Fitting an antibody to a charged face of a zinc-binding dehydrogenase

Nonpolar side chains gain by escaping water, while charged ones pay for it unless they find a partner. This site, on a zinc-binding dehydrogenase from Enterobacteriaceae, posed both problems at once, with leucine, isoleucine, valine and phenylalanine scattered among glutamates, lysines and an arginine.

The target sequence, possibly a single domain of the enzyme, was: AAMLADVKPGKKIIILGAGCIGLMTLQACKCLGATEIAVVDVLEKRLIMAEQLGATVVINGAKEDTIARCQQFTEDMGADLVFETAGSS

The starting antibody Fv was: VH: EVQLVESGGGLVQPGRSLTLSCGASGFTFEDYPMHWVRQAPGKGLEWVSGIYSDPDFTGYADSVKGRFIISRDNAKNSLYLHMRSLTAEDTALYYCAKGLYRYVSGSGGLAYWGQGTLVTVSS VL: QSVLTQPPSVSAAPGQKVAISCSGSTSVRSFFLLSWYQQFPGTAPKLLLYDANKRASGIPDRFSGSKSGTSATLGITGLQTGDEAVYFCSTKVPGGAGLLFGGGTKLTVL

A model of the two together, with the target as the first chain:
Amino acid sequence: AAMLADVKPGKKIIILGAGCIGLMTLQACKCLGATEIAVVDVLEKRLIMAEQLGATVVINGAKEDTIARCQQFTEDMGADLVFETAGSS
Amino acid sequence: EVQLVESGGGLVQPGRSLTLSCGASGFTFEDYPMHWVRQAPGKGLEWVSGIYSDPDFTGYADSVKGRFIISRDNAKNSLYLHMRSLTAEDTALYYCAKGLYRYVSGSGGLAYWGQGTLVTVSS
Amino acid sequence: QSVLTQPPSVSAAPGQKVAISCSGSTSVRSFFLLSWYQQFPGTAPKLLLYDANKRASGIPDRFSGSKSGTSATLGITGLQTGDEAVYFCSTKVPGGAGLLFGGGTKLTVL
């Protein structure tokens, strides 16, 4: 709740996990005006769904260098907000 | 070496149907999203359709929705474009193209293109 | 329909530098997946840059890319007559498998 209150246009957001909570977080961030949202998961179908729901970048952590892709996304400045949703049921 | 070879183009009358094929080799075809991109004579590039590594997920340009169907046969390393209700506006060189990265996260550019297959729709 | 806007043409002398811009409508604001292509007459497009600023294999470092929120730029330094071609930008469209191409910029090397 407090972290979502910090979501604003122009923020670079990384969401870890594209399960139910991750996709809900993605949609909440989009509703709050965020346009630069990366989503990380290991399951292809989840990442397809995230992309269809408007994630700017999707990253398969099992197939790619997640750190390098996140550094590219943030232009080496680090994310403004990180939402960790992996490990939630 | 990645190779993409399109076929199936030709001269057709308006209203008719045509199926394009793209044979792929030199990479694990099933891991990659694939795309059709066309270029009318003397014009720019227009994305037509794409298909994810999971064949159930596809996308289409508005100009072809409802008329064109993209499909793939991962066992045959083949990509298809089934075109129906063709009009003169569909006249173009059709390219099969593959990106650099596997899976949905395959960001970036289309690094590999075929030679193209020409479709001419003329009465 | 979302649009990527490029100037129709640019020109510069051999050895000079040039910048080719690519800008999107408000619905195409994130250029992290933007790519640039070079196309010579009668040939398929050739990937120059992907993910905004990464050079494809075999592309010399005189080709560079940058982006700023609502726009992207292809920079070419040390222009050669062999660089005369049409240059396209392209980006992935959020919400599906779609790609969007700019209208192309013809580079003339005088």

All structures and outcomes here were computed, and none was tested at the bench. Residues were numbered sequentially along each chain, without an antibody numbering scheme. Each variant was built from and compared with the template, meaning the best design up to that point.

Variant 1. Heavy-chain tyrosine 52 to glutamate was paired with serine 107 to arginine. Tyr52, in CDR-H2, had packed against target Ile48 and hydrogen-bonded to target Glu51, while Ser107, in CDR-H3, had no lasting contact. Predicted affinity decreased sharply, and no reliable complex emerged. A carboxylate beside the target's Glu51 was probably repelled, although the arginine may have contributed.

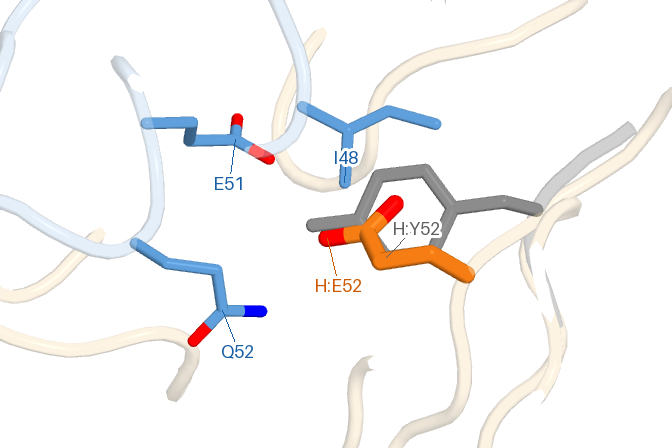
Heavy-chain tyrosine 52 to glutamate near target Ile48, Glu51 and Gln52, with the old side chain gray, the new one orange and target residues blue. Throughout, dashed lines are the polar contacts of just the one model drawn; the discussion ignores those that don't recur across predictions.

Variant 2. Heavy-chain phenylalanine 57 to leucine came with serine 107 to proline. Of the old residues, only Phe57 had a steady contact, on target Ile48. This was a far poorer predicted binder, with no dependable placement. Leucine kept the nonpolar character, so I suspected that proline had distorted CDR-H3, but the effects could not be separated.

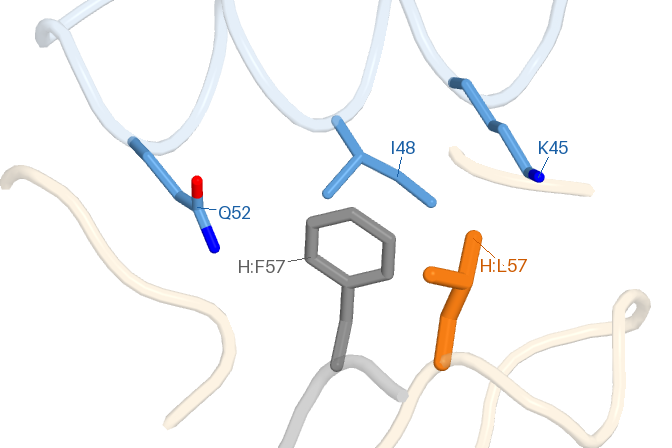
Heavy-chain phenylalanine 57 to leucine near target Lys45, Ile48 and Gln52.

Variant 3. The heavy-chain substitutions were phenylalanine 57 to tryptophan and tyrosine 103 to lysine. Phe57 had rested on target Ile48, and Tyr103, in CDR-H3, on target Glu44 and Lys63. A large decrease in predicted affinity followed, leaving the pose uncertain. Tryptophan may have crowded the target helix, or the new lysine may have repelled target Lys63.

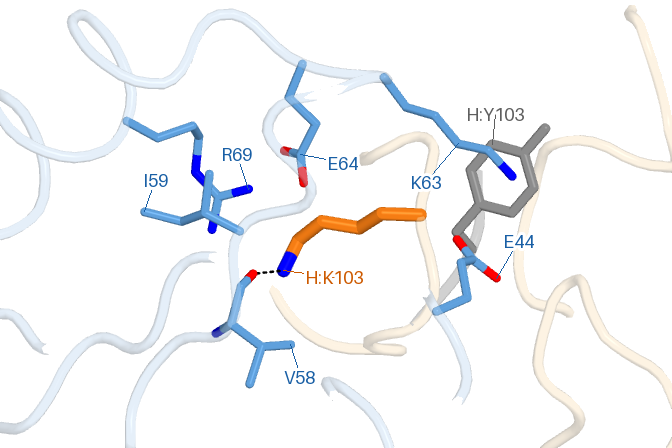
Heavy-chain tyrosine 103 to lysine near target Glu44, Lys63, Glu64 and Arg69.

Variant 4. Heavy-chain serine 53 to threonine and tyrosine 103 to serine joined light-chain serine 30 to glycine and proline 94 to glycine. In that order, the old residues had hydrogen-bonded to target Glu44, packed on Glu44 and Lys63, rested on Thr56 and grazed Gly54. Predicted affinity was essentially unchanged, so the template stayed. Thr53 kept the hydrogen bond, Ser103 made only glancing contacts and neither glycine held any. The lost packing was apparently dispensable here, or was offset.

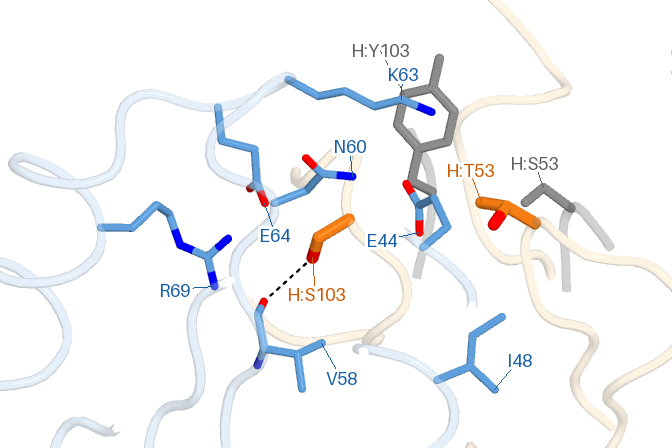
Heavy-chain tyrosine 103 to serine and serine 53 to threonine near target Glu44, Ile48, Lys63 and Glu64.

Variant 5. Heavy-chain serine 53 to threonine returned, with arginine 102 to glutamate. Ser53 had hydrogen-bonded to target Glu44, and Arg102 had no regular partner. Predicted affinity increased, and this became the template. Thr53 only brushed target Glu44 and Ile48, and Glu102 made no steady contact. Heavy-chain Tyr52 gained a hydrogen bond to target Gln52, while light-chain Asp51 lost one to target Gln72. These shifts did not clearly explain the gain.

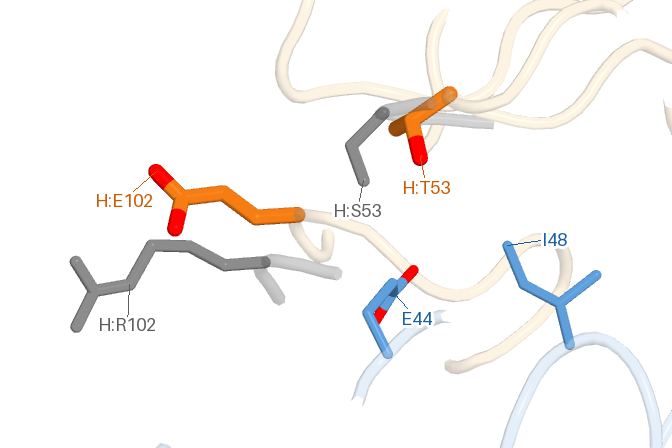
Heavy-chain serine 53 to threonine and arginine 102 to glutamate, with target Glu44 and Ile48.

Variant 6. Heavy-chain threonine 58 to tyrosine accompanied light-chain phenylalanine 32 to valine, proline 94 to leucine and glycine 96 to glutamine. Phe32, in CDR-L1, had covered target Val57, Arg69, Gln72 and Phe73. Gly96 had bonded backbone to backbone with target Glu51, while Thr58 and Pro94 had skimmed target Gln52 and Thr56. The result was a poorer predicted binder. Val32 packed only on target Thr56, Leu94 touched lightly, and Tyr58 and Gln96 held no contact. Losing the ring and the backbone bond plausibly both hurt.

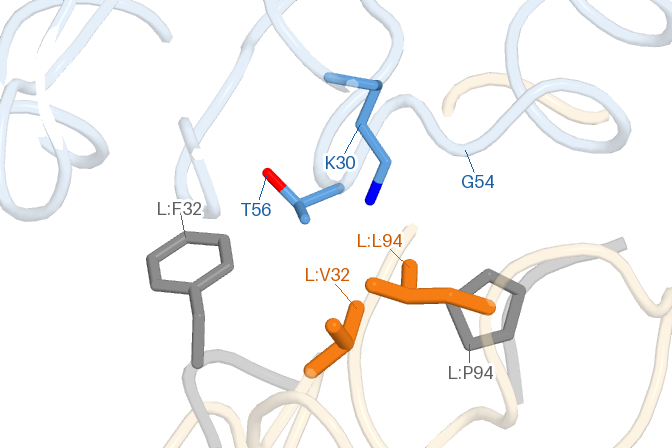
Light-chain phenylalanine 32 to valine and proline 94 to leucine near target Lys30, Gly54 and Thr56, with the template laid onto the variant's pose.

Variant 7. Heavy-chain tyrosine 103 to asparagine and serine 107 to alanine were combined with light-chain serine 30 to threonine and phenylalanine 32 to glutamate. Tyr103 had leaned on target Lys63, Ser107 had been free, Ser30 had grazed target Thr56, and Phe32 had covered the patch around target Phe73. Predicted affinity decreased. Light-chain Glu32 packed on target Val57 and formed a salt bridge with Arg69, and heavy-chain Glu102 gained one with target Lys63. Asn103 and Thr30 touched only lightly. Exposed ion pairs may have been poor compensation for aromatic packing.

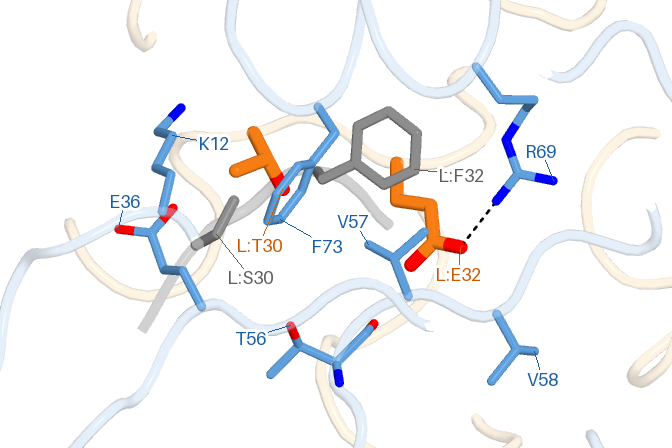
Light-chain phenylalanine 32 to glutamate and serine 30 to threonine near target Glu36, Val57, Arg69 and Phe73.

Variant 8. Heavy-chain phenylalanine 57 to tyrosine went with serine 107 to asparagine. In this template Phe57 had lain across target Lys45, Ile48, Met49 and Gln52, with Ser107 still unengaged. Predicted affinity held about level, and neither substitution was kept. Tyr57 packed on target Lys45 and Ile48, and Asn107 found no partner, so the added hydroxyl seemed merely tolerated.

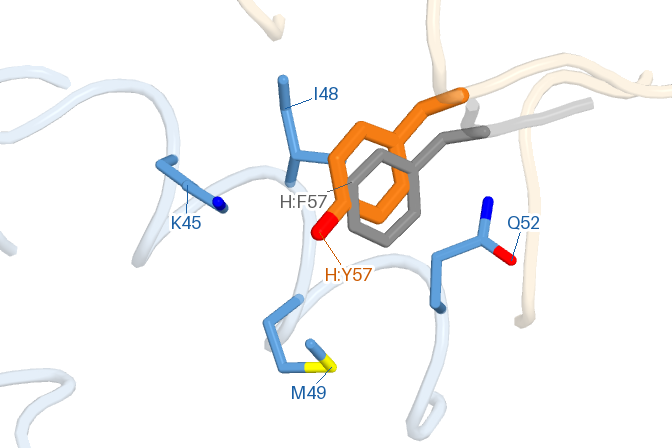
Heavy-chain phenylalanine 57 to tyrosine near target Lys45, Ile48, Met49 and Gln52.

Variant 9. The heavy chain received phenylalanine 57 to serine, glycine 99 to proline, tyrosine 101 to aspartate and glycine 106 to tryptophan. Only Phe57 had steadily touched the target, along the helix bearing Ile48. This was a better predicted binder and became the template. Ser57 still met target Ile48, and Trp106 made a backbone hydrogen bond to target Glu51, while Pro99 and Asp101 stayed clear. Heavy-chain Thr53 now bonded to target Glu44, the Thr58 backbone bonded to target Gln52, and Tyr103 shifted from target Lys63 to Arg69. Heavy-chain Tyr52 lost its bond to target Gln52, and Asp54 its salt bridge to target Lys45. Replacing glycines may have steadied CDR-H3, but no substitution could be credited alone.

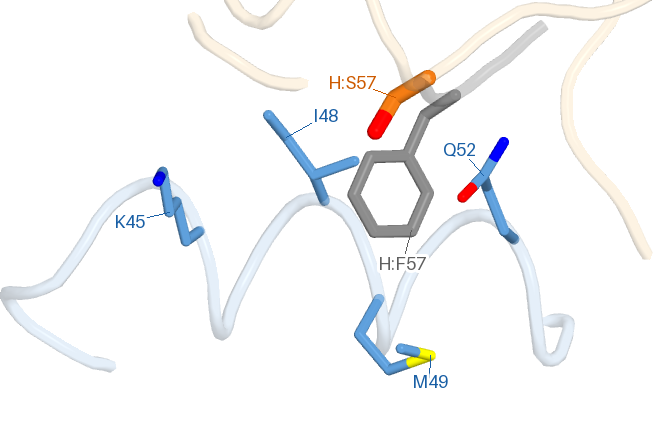
Heavy-chain phenylalanine 57 to serine near target Lys45, Ile48, Met49 and Gln52.

Variant 10. Heavy-chain tyrosine 52 to phenylalanine came with light-chain leucine 33 to phenylalanine, aspartate 51 to glutamate and lysine 92 to glutamate. Tyr52 had hydrogen-bonded to target Glu51, and Lys92, in CDR-L3, had formed a salt bridge with it. Leu33 had packed on target Val57, and Asp51 had paired with target Arg69. Predicted affinity decreased steeply, and no credible pose remained. Target Glu51 would have lost these polar partners and faced a like charge, a likely cause.

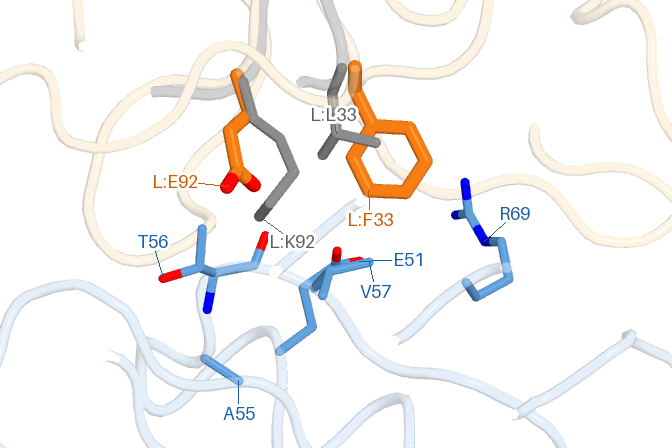
Light-chain lysine 92 to glutamate and leucine 33 to phenylalanine near target Glu51, Thr56, Val57 and Arg69, laid onto the template's pose.

Variant 11. Heavy-chain threonine 53 to asparagine and serine 57 to arginine joined light-chain leucine 33 to aspartate and glycine 95 to threonine. Respectively, these had bonded to target Glu44, packed on Ile48, packed on Val57, and grazed Lys30 and Gly54. The variant was a much poorer predicted binder and could not be placed reliably. Setting charges against the target's nonpolar Ile48 and Val57 was probably costly.

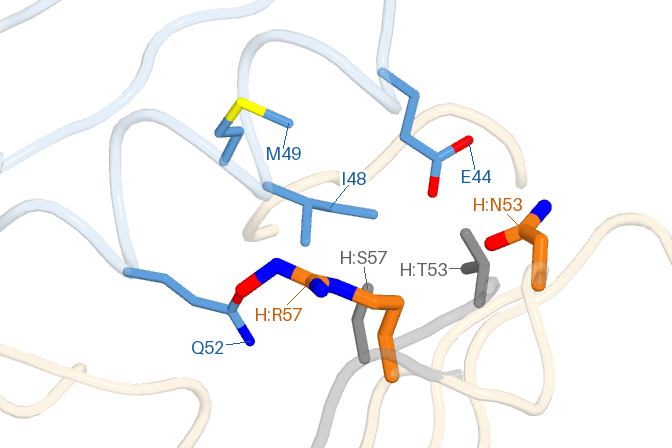
Heavy-chain serine 57 to arginine and threonine 53 to asparagine near target Glu44, Ile48, Met49 and Gln52.

Variant 12. Heavy-chain tyrosine 103 to glycine was paired with light-chain proline 94 to glycine. Tyr103 had packed on target Glu64 and Arg69, and Pro94 had no steady contact. Predicted affinity decreased. Gly103 merely brushed target Glu44. Heavy-chain Thr53 lost its bond to target Glu44, and Ser105 and Trp106 lost theirs to target Glu51, though Val104 and Ser105 gained bonds to target Glu44 and Glu64. Added flexibility may have let CDR-H3 slip.

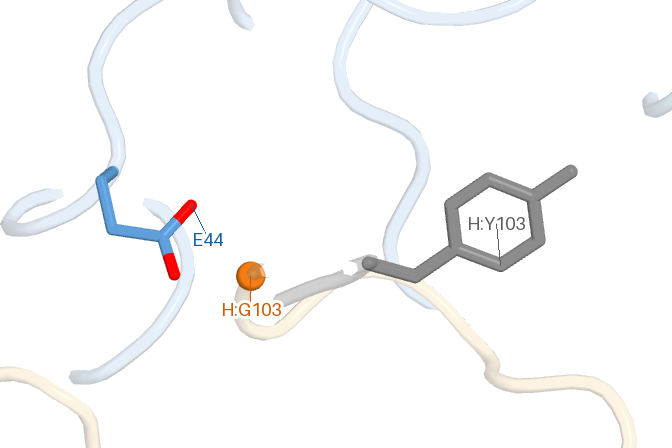
Heavy-chain tyrosine 103 to glycine near target Glu44, with the template laid onto the variant's pose.

Variant 13. Heavy-chain valine 104 to histidine came with serine 105 to tyrosine. Val104 had nestled among target Glu44, Leu47, Ile48 and Val58, while Ser105 had hydrogen-bonded to target Glu51 and the Val58 backbone. Predicted affinity decreased greatly. His104 held no contact, Tyr105 packed on target Glu44, and the backbone bonds from heavy-chain Thr58 and Trp106 disappeared. The rings were probably too bulky for this snug spot.

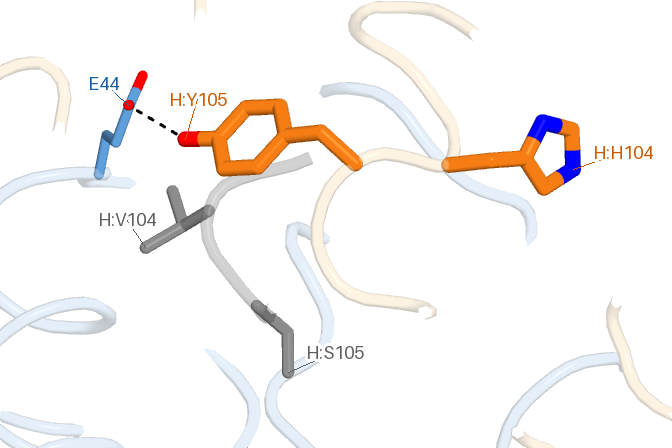
Heavy-chain serine 105 to tyrosine and valine 104 to histidine near target Glu44, with the template laid onto the variant's pose.

Variant 14. Heavy-chain serine 57 to arginine accompanied light-chain phenylalanine 32 to methionine, aspartate 51 to threonine and lysine 92 to phenylalanine. Ser57 had touched target Ile48, and Phe32 target Thr56, Val57, Gln72 and Phe73. Asp51 and Lys92 had formed salt bridges with target Arg69 and Glu51. A far poorer predicted binder resulted, without a trustworthy pose. Removing those charge pairs was a plausible cause, though Arg57 had also appeared in variant 11.

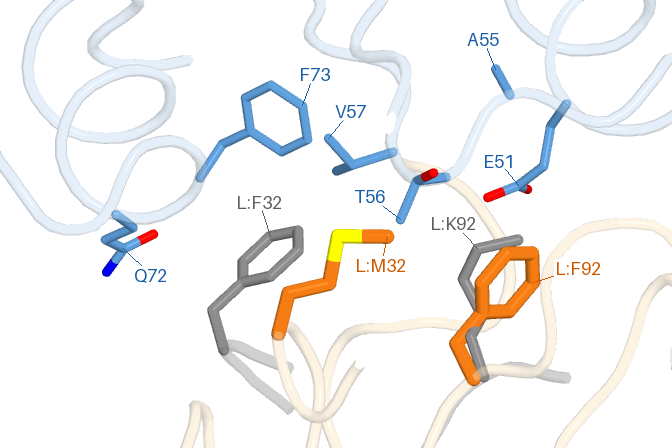
Light-chain phenylalanine 32 to methionine and lysine 92 to phenylalanine near target Glu51, Val57, Gln72 and Phe73, laid onto the template's pose.

Variant 15. The heavy-chain substitutions were aspartate 54 to tyrosine and serine 105 to aspartate. Asp54 had only skimmed target Lys45 and Ile48, whereas Ser105 had bonded to target Glu51 and the Val58 backbone. Predicted affinity decreased drastically, and the complex was left undefined. Aspartate would likely have repelled target Glu51 where serine had donated a hydrogen bond.

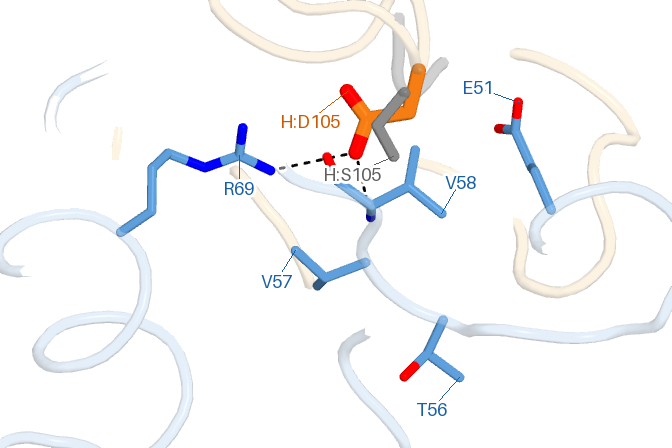
Heavy-chain serine 105 to aspartate near target Glu51, Val57, Val58 and Arg69.

Variant 16. Heavy-chain tyrosine 103 to glutamine went with light-chain glycine 95 to tryptophan. Tyr103 had lain against target Glu64 and Arg69, and Gly95 had grazed target Lys30 and Gly54. This was a poorer predicted binder. Gln103 kept no steady contact, Trp95 still only grazed, and light-chain Lys92 lost its salt bridge to target Glu51. The tryptophan may have disturbed CDR-L3, adding to the loss of tyrosine packing.

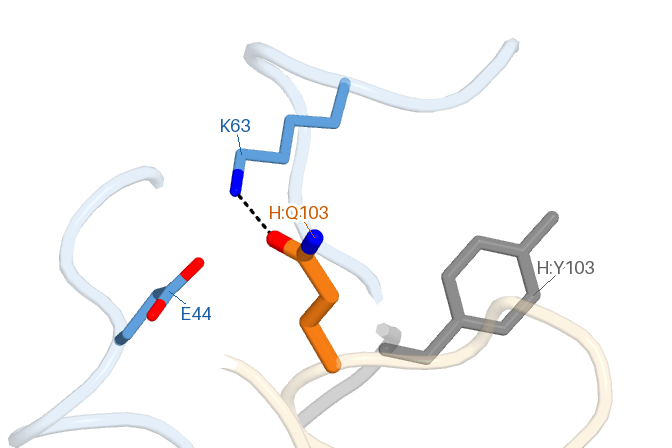
Heavy-chain tyrosine 103 to glutamine near target Glu44 and Lys63, with the template laid onto the variant's pose.

Variant 17. Heavy-chain aspartate 54 to tryptophan and tyrosine 103 to leucine joined light-chain phenylalanine 32 to tryptophan and lysine 92 to arginine. On the target, Asp54 had brushed Lys45 and Ile48, Tyr103 had packed on Glu64 and Arg69, Phe32 had covered the Phe73 patch, and Lys92 had paired with Glu51. Predicted affinity decreased by a wide margin. Trp54 reached target Lys45, Leu103 met Lys63 and Glu64, Trp32 packed on Val57, Arg69 and Phe73, and Arg92 kept the salt bridge. Despite new bonds elsewhere, heavy-chain Thr53, Thr58 and Ser105 lost theirs to target Glu44, Gln52 and Glu51, suggesting that the added bulk displaced the loops.

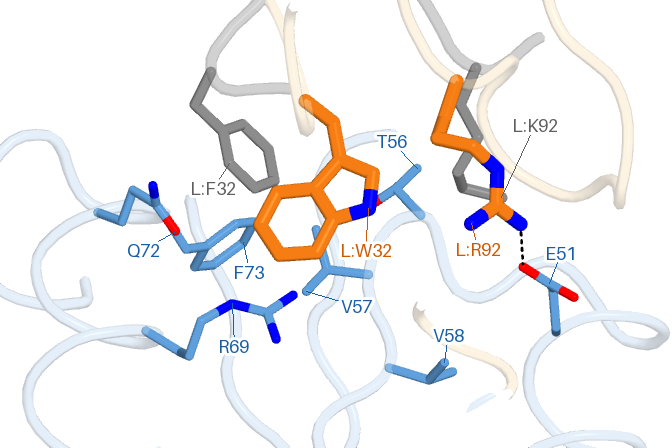
Light-chain phenylalanine 32 to tryptophan and lysine 92 to arginine near target Glu51, Val57, Arg69 and Phe73.

The best design overall was variant 9, which also carried the substitutions of variant 5. It was a far better predicted binder than the starting antibody, although confidence in its interface was only moderate.

Its sequence was: VH: EVQLVESGGGLVQPGRSLTLSCGASGFTFEDYPMHWVRQAPGKGLEWVSGIYTDPDSTGYADSVKGRFIISRDNAKNSLYLHMRSLTAEDTALYYCAKPLDEYVSWSGGLAYWGQGTLVTVSS VL: QSVLTQPPSVSAAPGQKVAISCSGSTSVRSFFLLSWYQQFPGTAPKLLLYDANKRASGIPDRFSGSKSGTSATLGITGLQTGDEAVYFCSTKVPGGAGLLFGGGTKLTVL

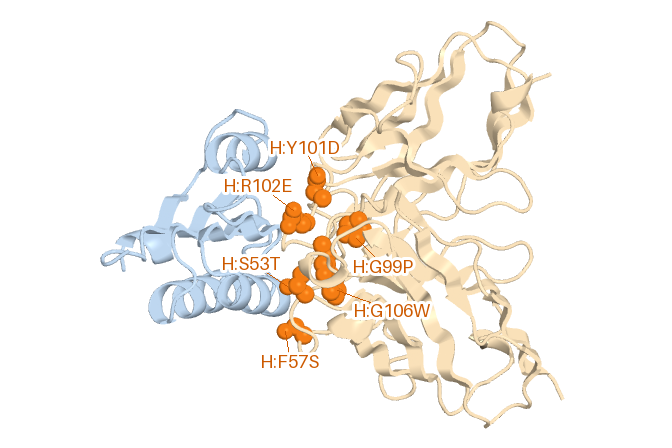
The final complex, with the target pale blue, the binder pale orange and side chains that differ from the start as orange spheres.

What did this target want? Since substitutions always came in groups, the answer was an inference. The predictions favored surrounding target Glu51 with hydrogen-bond donors and a positive charge: heavy-chain Tyr52, Ser105 and the Trp106 backbone, with light-chain Lys92. They favored a compact nonpolar residue, heavy-chain Val104, against target Leu47, Ile48 and Val58, and a small hydroxyl at heavy-chain 53 for target Glu44. Heavy-chain 57 needed no ring, while tyrosine at heavy-chain 103 seemed useful once it lay against target Arg69. On the light chain, the predictions favored Phe32 and Leu33 over the target's Val57 patch, and Asp51 opposite target Arg69.

The things to avoid, by these predictions, were acids facing target Glu51, charges pressed against target Ile48 or Val57, and bulky rings at heavy-chain 104 and 105.